Scientist: The starting design is a 63-residue minibinder against lincosamide nucleotidyltransferase A/C/D/E.

Starting design: LEEYIRYKVYVNFPQGPQSIEKMIRFIMKELKAEGVKASEEEVRKMYEKFYKEEQERRDREDR

Target: MTGDEVVRLLATLADDGIRVWVAGGWAVDALVGRTTRPHGDLDVAVDAAQLPQSLDLLRRAGFAVTVDWSPARLELRHADGRCLDVHPVEFAADGGGVQRGHEGPDFDYAPDGFTSGTIAGASVPCLSARQQLAFRRGYPPRPVDEHDVALLRPLAASAG

This is the structural model for those sequences.
């Protein structure tokens, strides 16, 4: 996916009232404000309460569910080769949330885990630097993880 | 036990990276609930080995 395609997809979901945030590799670039590396898939966090509405809208946009790891994750694919990974989040009253694991631990989102960044010159919702770092801890890093962590660390420190 | 831990790596890897410590605690809780005796150190060694194998497999397939 290109940055323009990401922005259009996010706008489509948001126009229908869906709460959505950029996650994964695109979220790093959103906070940096430029493309820092190639990205294949788009990862998004969505409000789990809106998952049926989200999937229906994505289906009408030409995406089909190709892999279902519910409740944790669904992979969707468009015939043109675009790939989207949907991460449903159950939000709490404090603004944090939980992404339920599939036969594994849950993923925790802090109340300050959500912010805004920039993709292709447009403001987009995304995961905060601290939240993204939290998801990249506790396992042996790949080179791409080292790249992303190096970019995220100064941003998390600045946000204070 | 090996097959179980390999399965846990397989299904959890696509969901996104998880802290190994969280995974081990989750696995130990499940083993205890099923009455399976295994040391945390043995489980950790198997998990880390199979995690590395799965990561290498995915890296070879990533284009």
């Amino acid at each position: 996916m290109t940055g323009d395609e990401v922005v259009r997809l996010l706008a489509t979901l948001a126009d229908d009232g869906i709460r959505v945030w950029v996650a994964g590799g695109w979220a790093v670039d959103a906070l940096v404000g430029r493309t820092t590396r190639p990205h294949g898939d788009l990862d998004v966090a969505v409000d789990a309460a809106q998952l049926p509405q989200s999937l229906d809208l994505l289906r009408r946009a030409g995406f089909a569910v190709t892999v279902d790891w519910s409740p944790a994750r669904l992979e969707l694919r468009h015939a043109d080769g675009r790939c989207l990974d949907v991460h449903p989040v159950e939000f709490a009253a404090d603004g944090g949330g939980v992404q339920r694991g599939h036969e594994g631990p849950d993923f925790d989102y802090a109340p300050d885990g959500f912010t805004s960044g920039t993709i292709a010159g447009a403001s987009v919702p995304c995961l905060s630097a601290r939240q993204q770092l939290a998801f990249r801890r506790g396992y042996p890093p790949r080179p791409v993880d080292e790249h992303d962590v190096a970019l995220l660390r100064p941003l998390a420190a600045s946000a204070g | 036990l090996e097959e179980y831990i390999r399965y846990k790596v397989y299904v959890n890897f696509p969901q996104g990276p998880q802290s190994i410590e969280k995974m081990i605690r989750f696995i130990m809780k499940e083993l205890k609930a099923e009455g399976v005796k295994a040391s945390e150190e043995e489980v950790r060694k198997m998990y880390e080995k199979f995690y590395k194998e799965e990561q290498e497999r995915r890296d070879r397939e990533d284009r």

How does the binder sit?

Colleague: All structures and binding outcomes here are computed predictions, not measurements. The binder lies mostly against two target loops. Its first helix meets the target's His102 and Glu103, along with Trp69, Ala72 and Arg73 in nearby strands. The binder's Gln18, Lys22, Met23 and Phe26 gather around target Pro105. The other target loop, from Gly138 to Arg142, meets the binder's Pro17, Ile20, Tyr51 and Gln55.

Scientist: What happens with arginine in place of Gln15 and lysine in place of Phe26, in the binder's first and second helices?

Colleague: The variant is a poorer predicted binder. Gln15 normally fits against the target's Ala72, His102 and Phe107, while Phe26 covers target Glu103 to Pro105. Long charged side chains may suit these places badly, but the new pose is uncertain and neither substitution is isolated.

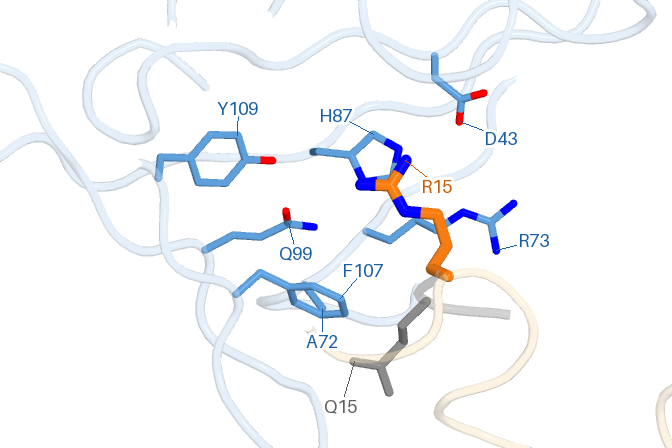
Arginine in place of Gln15, overlaid on the earlier pose near target Ala72, Arg73 and Phe107, with the old side chain gray, the new one orange and target residues blue. The close-ups each come from a single predicted structure, whose polar contacts are dashed; the discussion ignores those that don't recur across predictions.

Scientist: And asparagine in place of Lys22 in the second helix, with arginine in place of Gln55 in the third?

Colleague: Predicted binding is about the same, so neither is kept. Asn22 still touches target Pro105 but lacks lysine's hydrogen bond to the Asp106 backbone. Arg55 gains one to the target's Pro140 backbone, while bringing positive charge beside Arg142. The gains and costs may cancel.

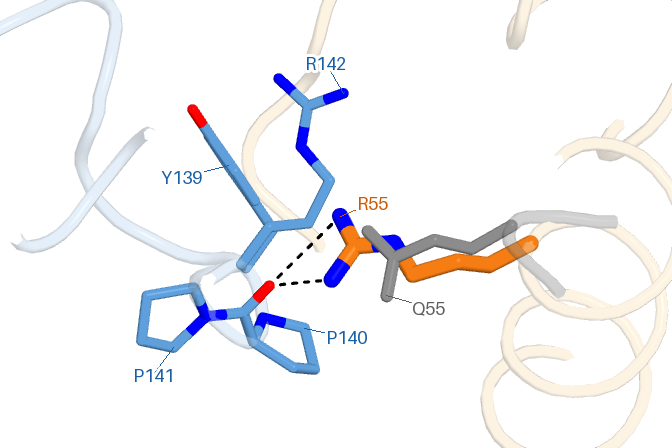
Arginine in place of Gln55, near target Pro140 and Arg142.

Scientist: What about leucine in place of Pro17, in the loop after the first helix?

Colleague: It is predicted to destabilize the complex. Pro17 rests against target Tyr139, whereas the leucine cannot be placed reliably. Proline's rigidity may help shape the loop in this particular sequence.

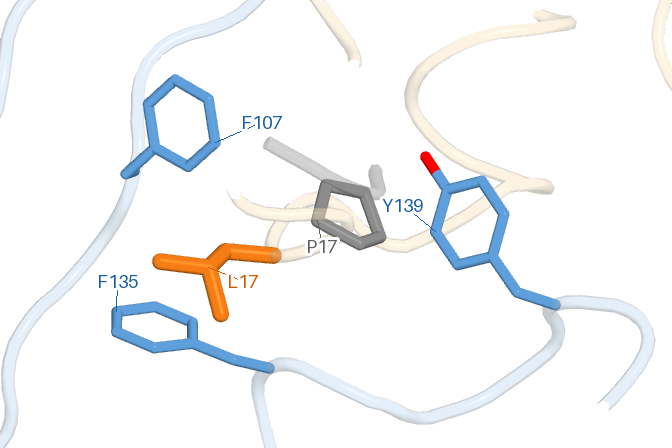
Leucine in place of Pro17, near target Phe107, Phe135 and Tyr139.

Scientist: Suppose the second helix has lysine in place of Ile20, histidine in place of Lys22 and tryptophan in place of Phe26?

Colleague: That gives a poorer predicted binder, with no dependable pose. The original residues span both target loops: Ile20 lies against Tyr139 and Pro140, and the others against Pro105. Putting charge on a nonpolar patch or enlarging a fitted ring could each be costly.

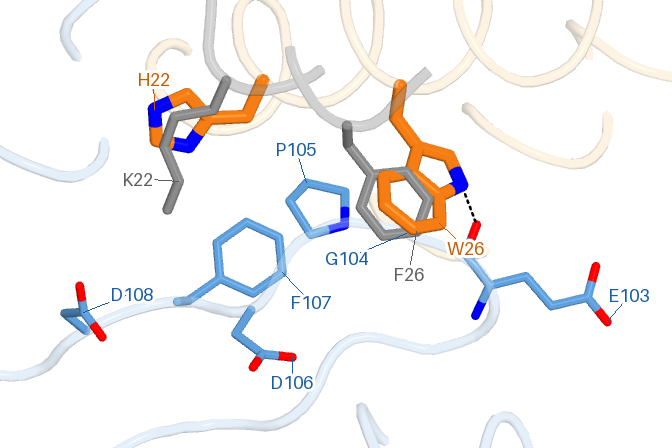
Tryptophan in place of Phe26 and histidine in place of Lys22, along target Glu103 to Asp108.

Scientist: How about aspartate in place of Tyr7 in the first helix and phenylalanine in place of Tyr51 in the third?

Colleague: Predicted stability is roughly unchanged, and the starting sequence remains the working design. Tyr7 hydrogen-bonds to target Glu103, and Tyr51 leans on target Pro140. The variant's placement is too uncertain to say what replaces those contacts.

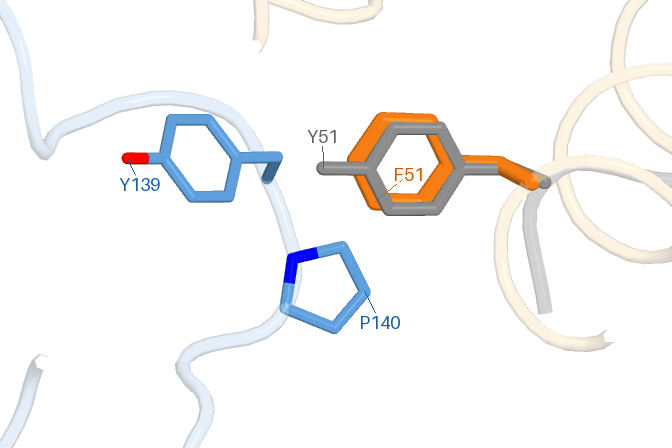
Phenylalanine in place of Tyr51, beside target Tyr139 and Pro140.

Scientist: What does glutamine in place of Pro14, late in the first helix, do alongside arginine in place of Gln55?

Colleague: The pair is predicted to stabilize the complex greatly, and this becomes the working design. Gln14 preserves proline's contact with target Trp69 and its backbone hydrogen bond to Arg73. Arg55 stays against target Arg142 despite their like charges. Elsewhere, binder Val11 reaches target His102, while several contacts with Glu103 disappear. These shifts do not readily explain so large a gain. Glutamine may suit the helix better than proline, but the substitutions share the credit.

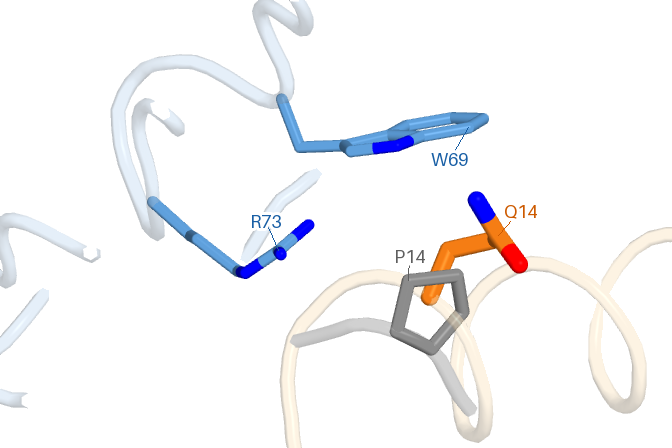
Glutamine in place of Pro14, beside target Trp69 and Arg73.

Scientist: From there, what about arginine in place of Tyr7 with leucine in place of Pro17?

Colleague: It is a comparable predicted binder and is not carried forward. Tyr7 now only grazes the target, whereas Arg7 forms a salt bridge with its Glu103. Leu17 takes over proline's contact with target Tyr139. An attractive new charge pair does not guarantee an overall gain.

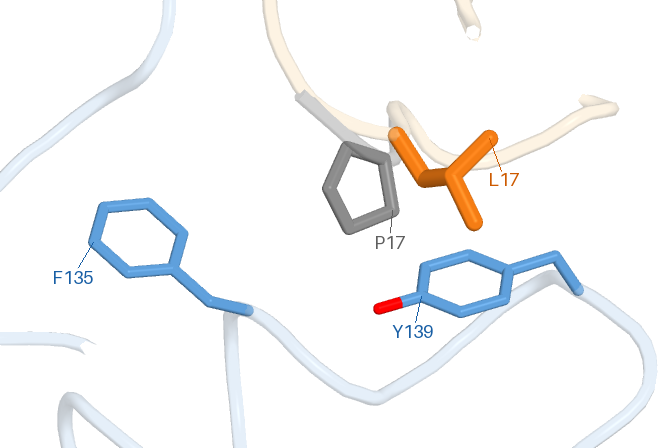
Leucine in place of Pro17, near target Phe135 and Tyr139.

Scientist: And isoleucine in place of Tyr7, leucine in place of Ile20 and lysine in place of Arg55?

Colleague: Together they are predicted to destabilize the complex severely, leaving the pose unresolved. Ile20 normally touches target Tyr139 and shares a backbone hydrogen bond with Gly138, while Arg55 lies along target Arg142. Their replacements preserve hydrophobicity and charge, so shape may matter, although Ile7 could also contribute.

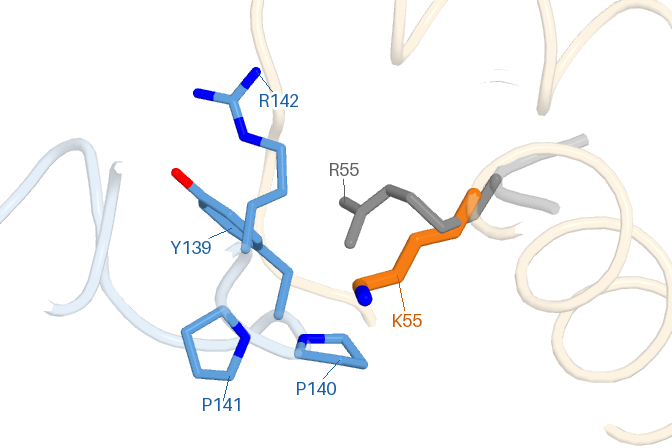
Lysine in place of Arg55, near target Pro140 and Arg142.

Scientist: What does leucine in place of Phe26 do alone?

Colleague: It makes a far poorer predicted binder. The phenylalanine ring lies across the target's Glu103, Gly104 and Pro105. There is no trustworthy pose for leucine, but a flat aromatic face plausibly covers that backbone and proline better than a smaller, branched side chain.

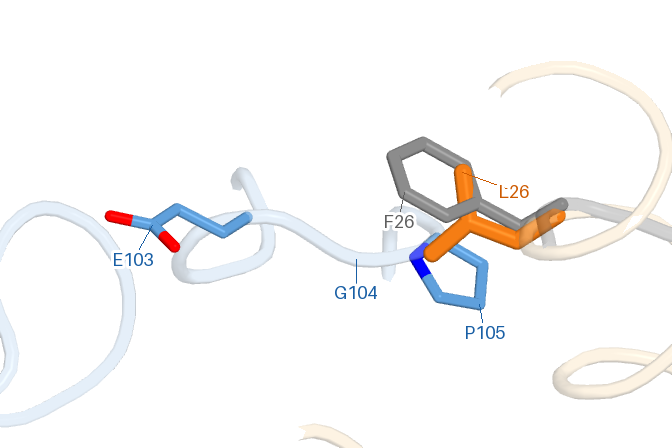
Leucine in place of Phe26, overlaid on the earlier pose beside target Glu103, Gly104 and Pro105.

Scientist: How does tryptophan in place of the loop's Gln18 fare with glutamate in place of Arg55?

Colleague: A large destabilization is predicted. Gln18 hydrogen-bonds to the target backbone at Pro105 and Asp106, an arrangement bulky tryptophan is unlikely to reproduce. Glutamate looks complementary to target Arg142, but with the pose in doubt, neither that pairing nor the source of the loss is established.

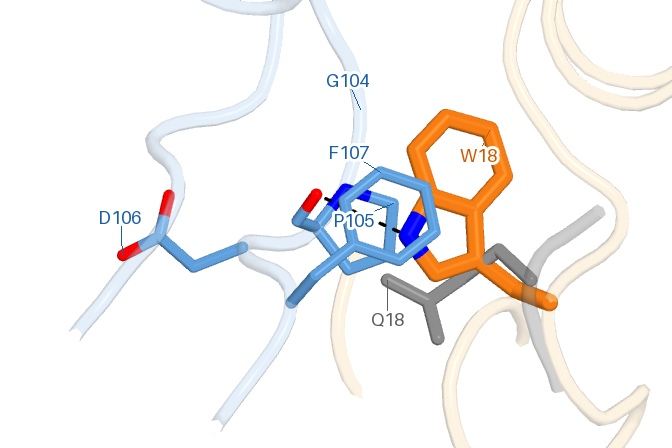
Tryptophan in place of Gln18, near target Pro105, Asp106 and Phe107.

Scientist: What about alanine in place of Gly16, in the same loop, with leucine in place of Phe26?

Colleague: This is a much poorer predicted binder, with no settled placement. Gly16 only brushes target Phe107, while Phe26 covers the stretch around target Gly104. Leu26 alone already causes a large predicted loss, so this says little about alanine.

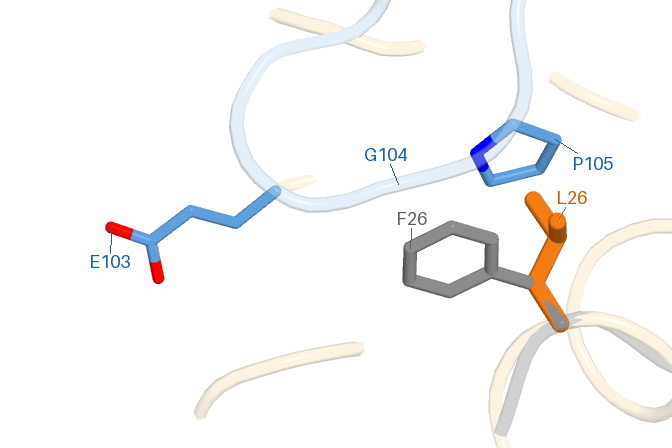
Leucine in place of Phe26, superimposed on the earlier pose along target Glu103 to Pro105.

Scientist: And leucine in place of Pro17 combined with phenylalanine in place of Tyr51?

Colleague: They are predicted to stabilize the complex, and both enter the working design. Leu17 maintains contact with target Tyr139, and Phe51 now touches that ring as well as Pro140, although binder Gln18 loses its hydrogen bond to target Pro105. The pair may form a better nonpolar surface around Tyr139. Since Leu17 alone is unfavorable in the starting design, its value seems to depend on the surrounding sequence.

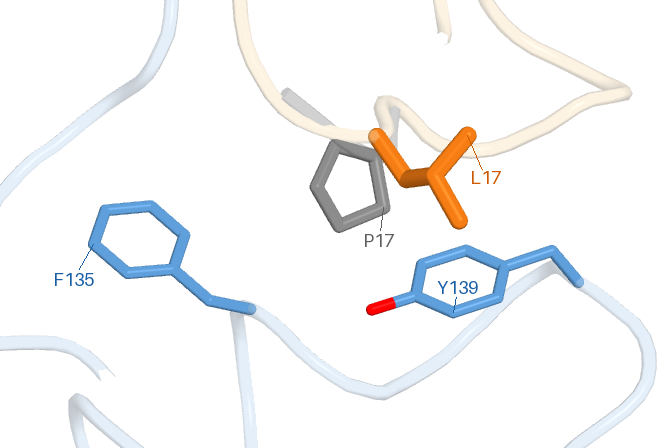
Leucine in place of Pro17, with target Phe135 and Tyr139.

Scientist: What about glycine in place of Asp62, near the binder's C terminus?

Colleague: The variant is a better predicted binder and becomes the working design. Neither residue makes lasting contact with the target, so the interface contacts do not explain the gain.

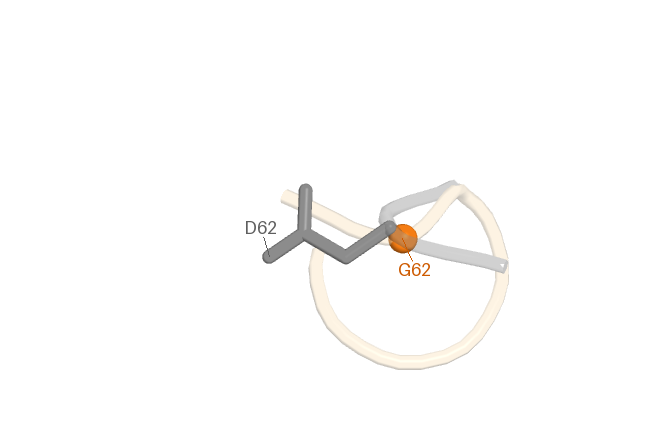
Glycine in place of Asp62, with no target residue close enough to draw.

Scientist: Back in the first helix, what follows from glutamate in place of Tyr7 and leucine in place of Lys8?

Colleague: The complex is predicted to be less stable. Glu7 puts negative charge near target Glu103, which tyrosine only skims. Leu8 touches that same glutamate but lacks lysine's hydrogen bond to its backbone, and binder Gln15 loses contact with target Ala72. Repulsion and these losses may outweigh new contacts from the binder's Gln18 and Ser19.

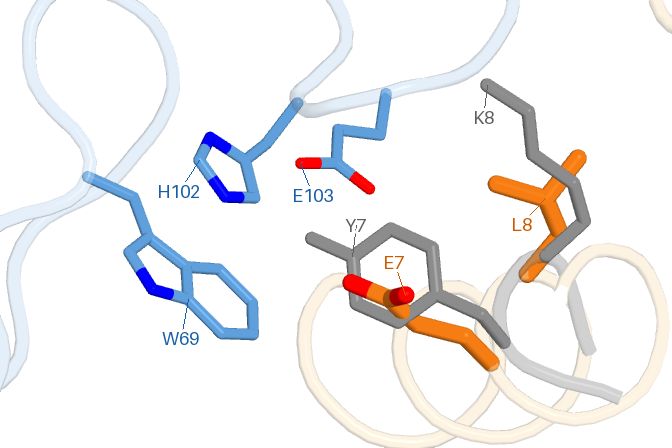
Glutamate in place of Tyr7 and leucine in place of Lys8, near target Trp69, His102 and Glu103.

Scientist: And lysine in place of Tyr10 in that helix, with aspartate in place of Glu30 in the second?

Colleague: That is a poorer predicted binder. Tyr10 rests against target Trp69 and Glu30 scarcely reaches target Glu103, while neither replacement holds a steady contact. Losing the aromatic packing seems the likelier cause, and a new hydrogen bond from binder Tyr7 to Glu103 apparently does not compensate.

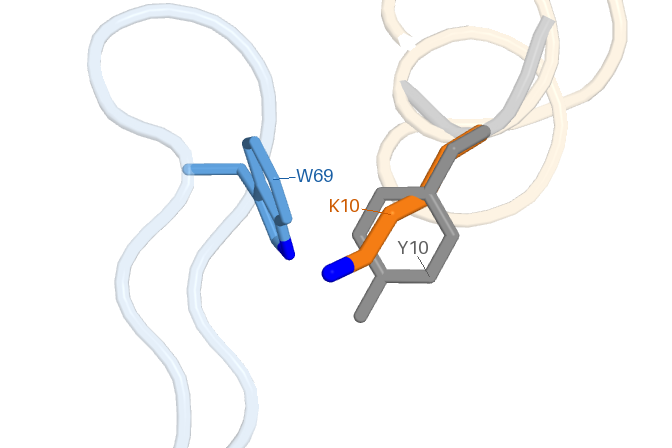
Lysine in place of Tyr10, beside target Trp69.

Scientist: What about valine in place of Gly16, phenylalanine in place of Leu17 and histidine in place of Glu30?

Colleague: They are predicted to destabilize the complex sharply. Val16 makes fuller contact with target Phe107, and Phe17 reaches target Arg142 as well as Tyr139. His30 has no steady partner, and binder Lys22 loses a salt bridge to target Asp108 as Lys8 gains one to Glu103. The larger side chains may strain the binder's loop despite touching more of the target.

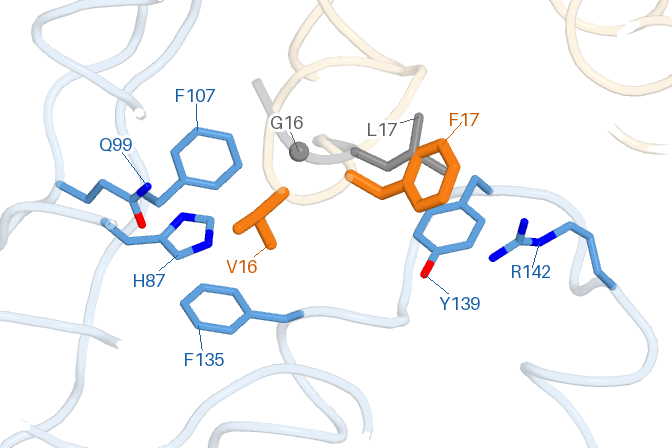
Phenylalanine in place of Leu17 and valine in place of Gly16, near target Phe107, Tyr139 and Arg142.

Scientist: How about arginine in place of Tyr7, proline in place of Ser19 and valine in place of Ile24?

Colleague: This is a better predicted binder and takes over as the working design. Arg7 turns a glancing contact into a salt bridge with target Glu103. Pro19 settles against target Gly138, which serine hardly reaches, and may stiffen the binder's loop. Val24 in the second helix, like isoleucine, has no steady target contact. The binder's Gln14 and Gln18 also gain hydrogen bonds, to target Trp69 and the Pro105 backbone respectively. No single substitution can claim the gain.

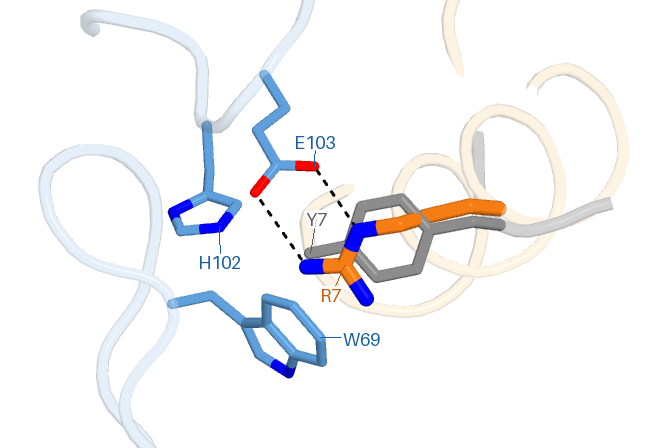
Arginine in place of Tyr7, near target Trp69, His102 and Glu103.

Scientist: What does valine in place of Ala38 do, in the loop before the third helix?

Colleague: Predicted binding hardly moves, so alanine stays. Neither side chain consistently touches the target.

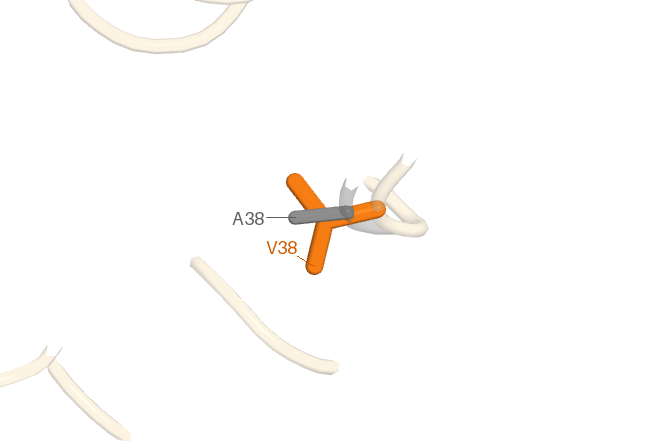
Valine in place of Ala38, with no target residue near enough to show.

Scientist: And arginine in place of Gln15 by itself?

Colleague: It is predicted to destabilize the complex greatly. Arginine keeps the hydrogen bond to the target's His102 backbone but leaves Ala72, touching Trp69 and Gly104 instead. Meanwhile, binder Tyr10 loses its packing against Trp69, and Gln14 its hydrogen bond to that residue. The longer side chain seems to disturb neighbors that glutamine accommodates.

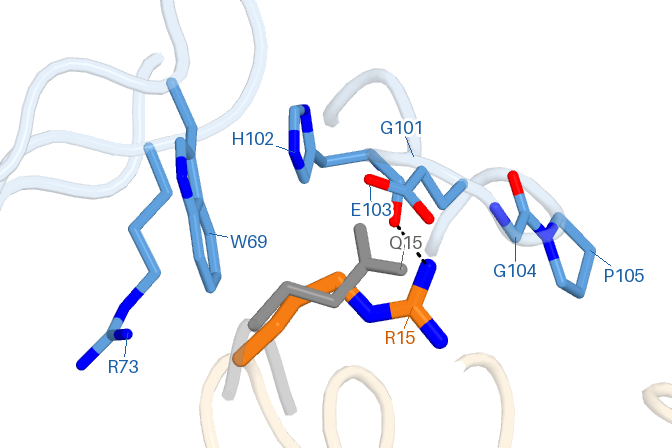
Arginine in place of Gln15, near target Trp69, His102 and Gly104.

Scientist: Which design comes out best overall?

Colleague: The current working design, a far better predicted binder than the start, with a confidently modelled interface. It carries Arg7, Gln14, Leu17, Pro19, Val24, Phe51, Arg55 and Gly62.

Final design: LEEYIRRKVYVNFQQGLQPIEKMVRFIMKELKAEGVKASEEEVRKMYEKFFKEERERRDREGR

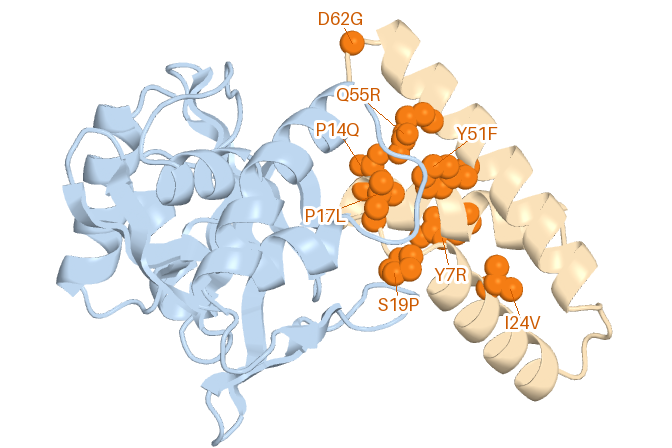
The whole final complex, with the target pale blue, the binder pale orange and side chains that differ from the start as orange spheres.

Scientist: So what does this target want from a binder?

Colleague: Along the target's His102 to Phe107 stretch, the predictions favor polar side chains that bond to backbone, as the binder's Lys8, Gln15, Gln18 and Lys22 do, with Met23 and the aromatic Phe26 against target Pro105. Single substitutions give the clearest support for Gln15 and Phe26.

Evidence from combined substitutions favors binder Tyr10 and Gln14 against target Trp69, and arginine at position 7 facing target Glu103. Around the target's Gly138 to Pro140, it favors the nonpolar binder residues Leu17, Pro19, Ile20 and Phe51, with Arg55 alongside despite the nearby positive charge.

The predictions argue against arginine at binder position 15 and leucine at 26. More tentatively, they disfavor extra bulk at 16 to 18, lysine at 10 or 20, and glutamate at 7 paired with leucine at 8. They seem to reward a new contact most when it leaves the neighboring fit intact.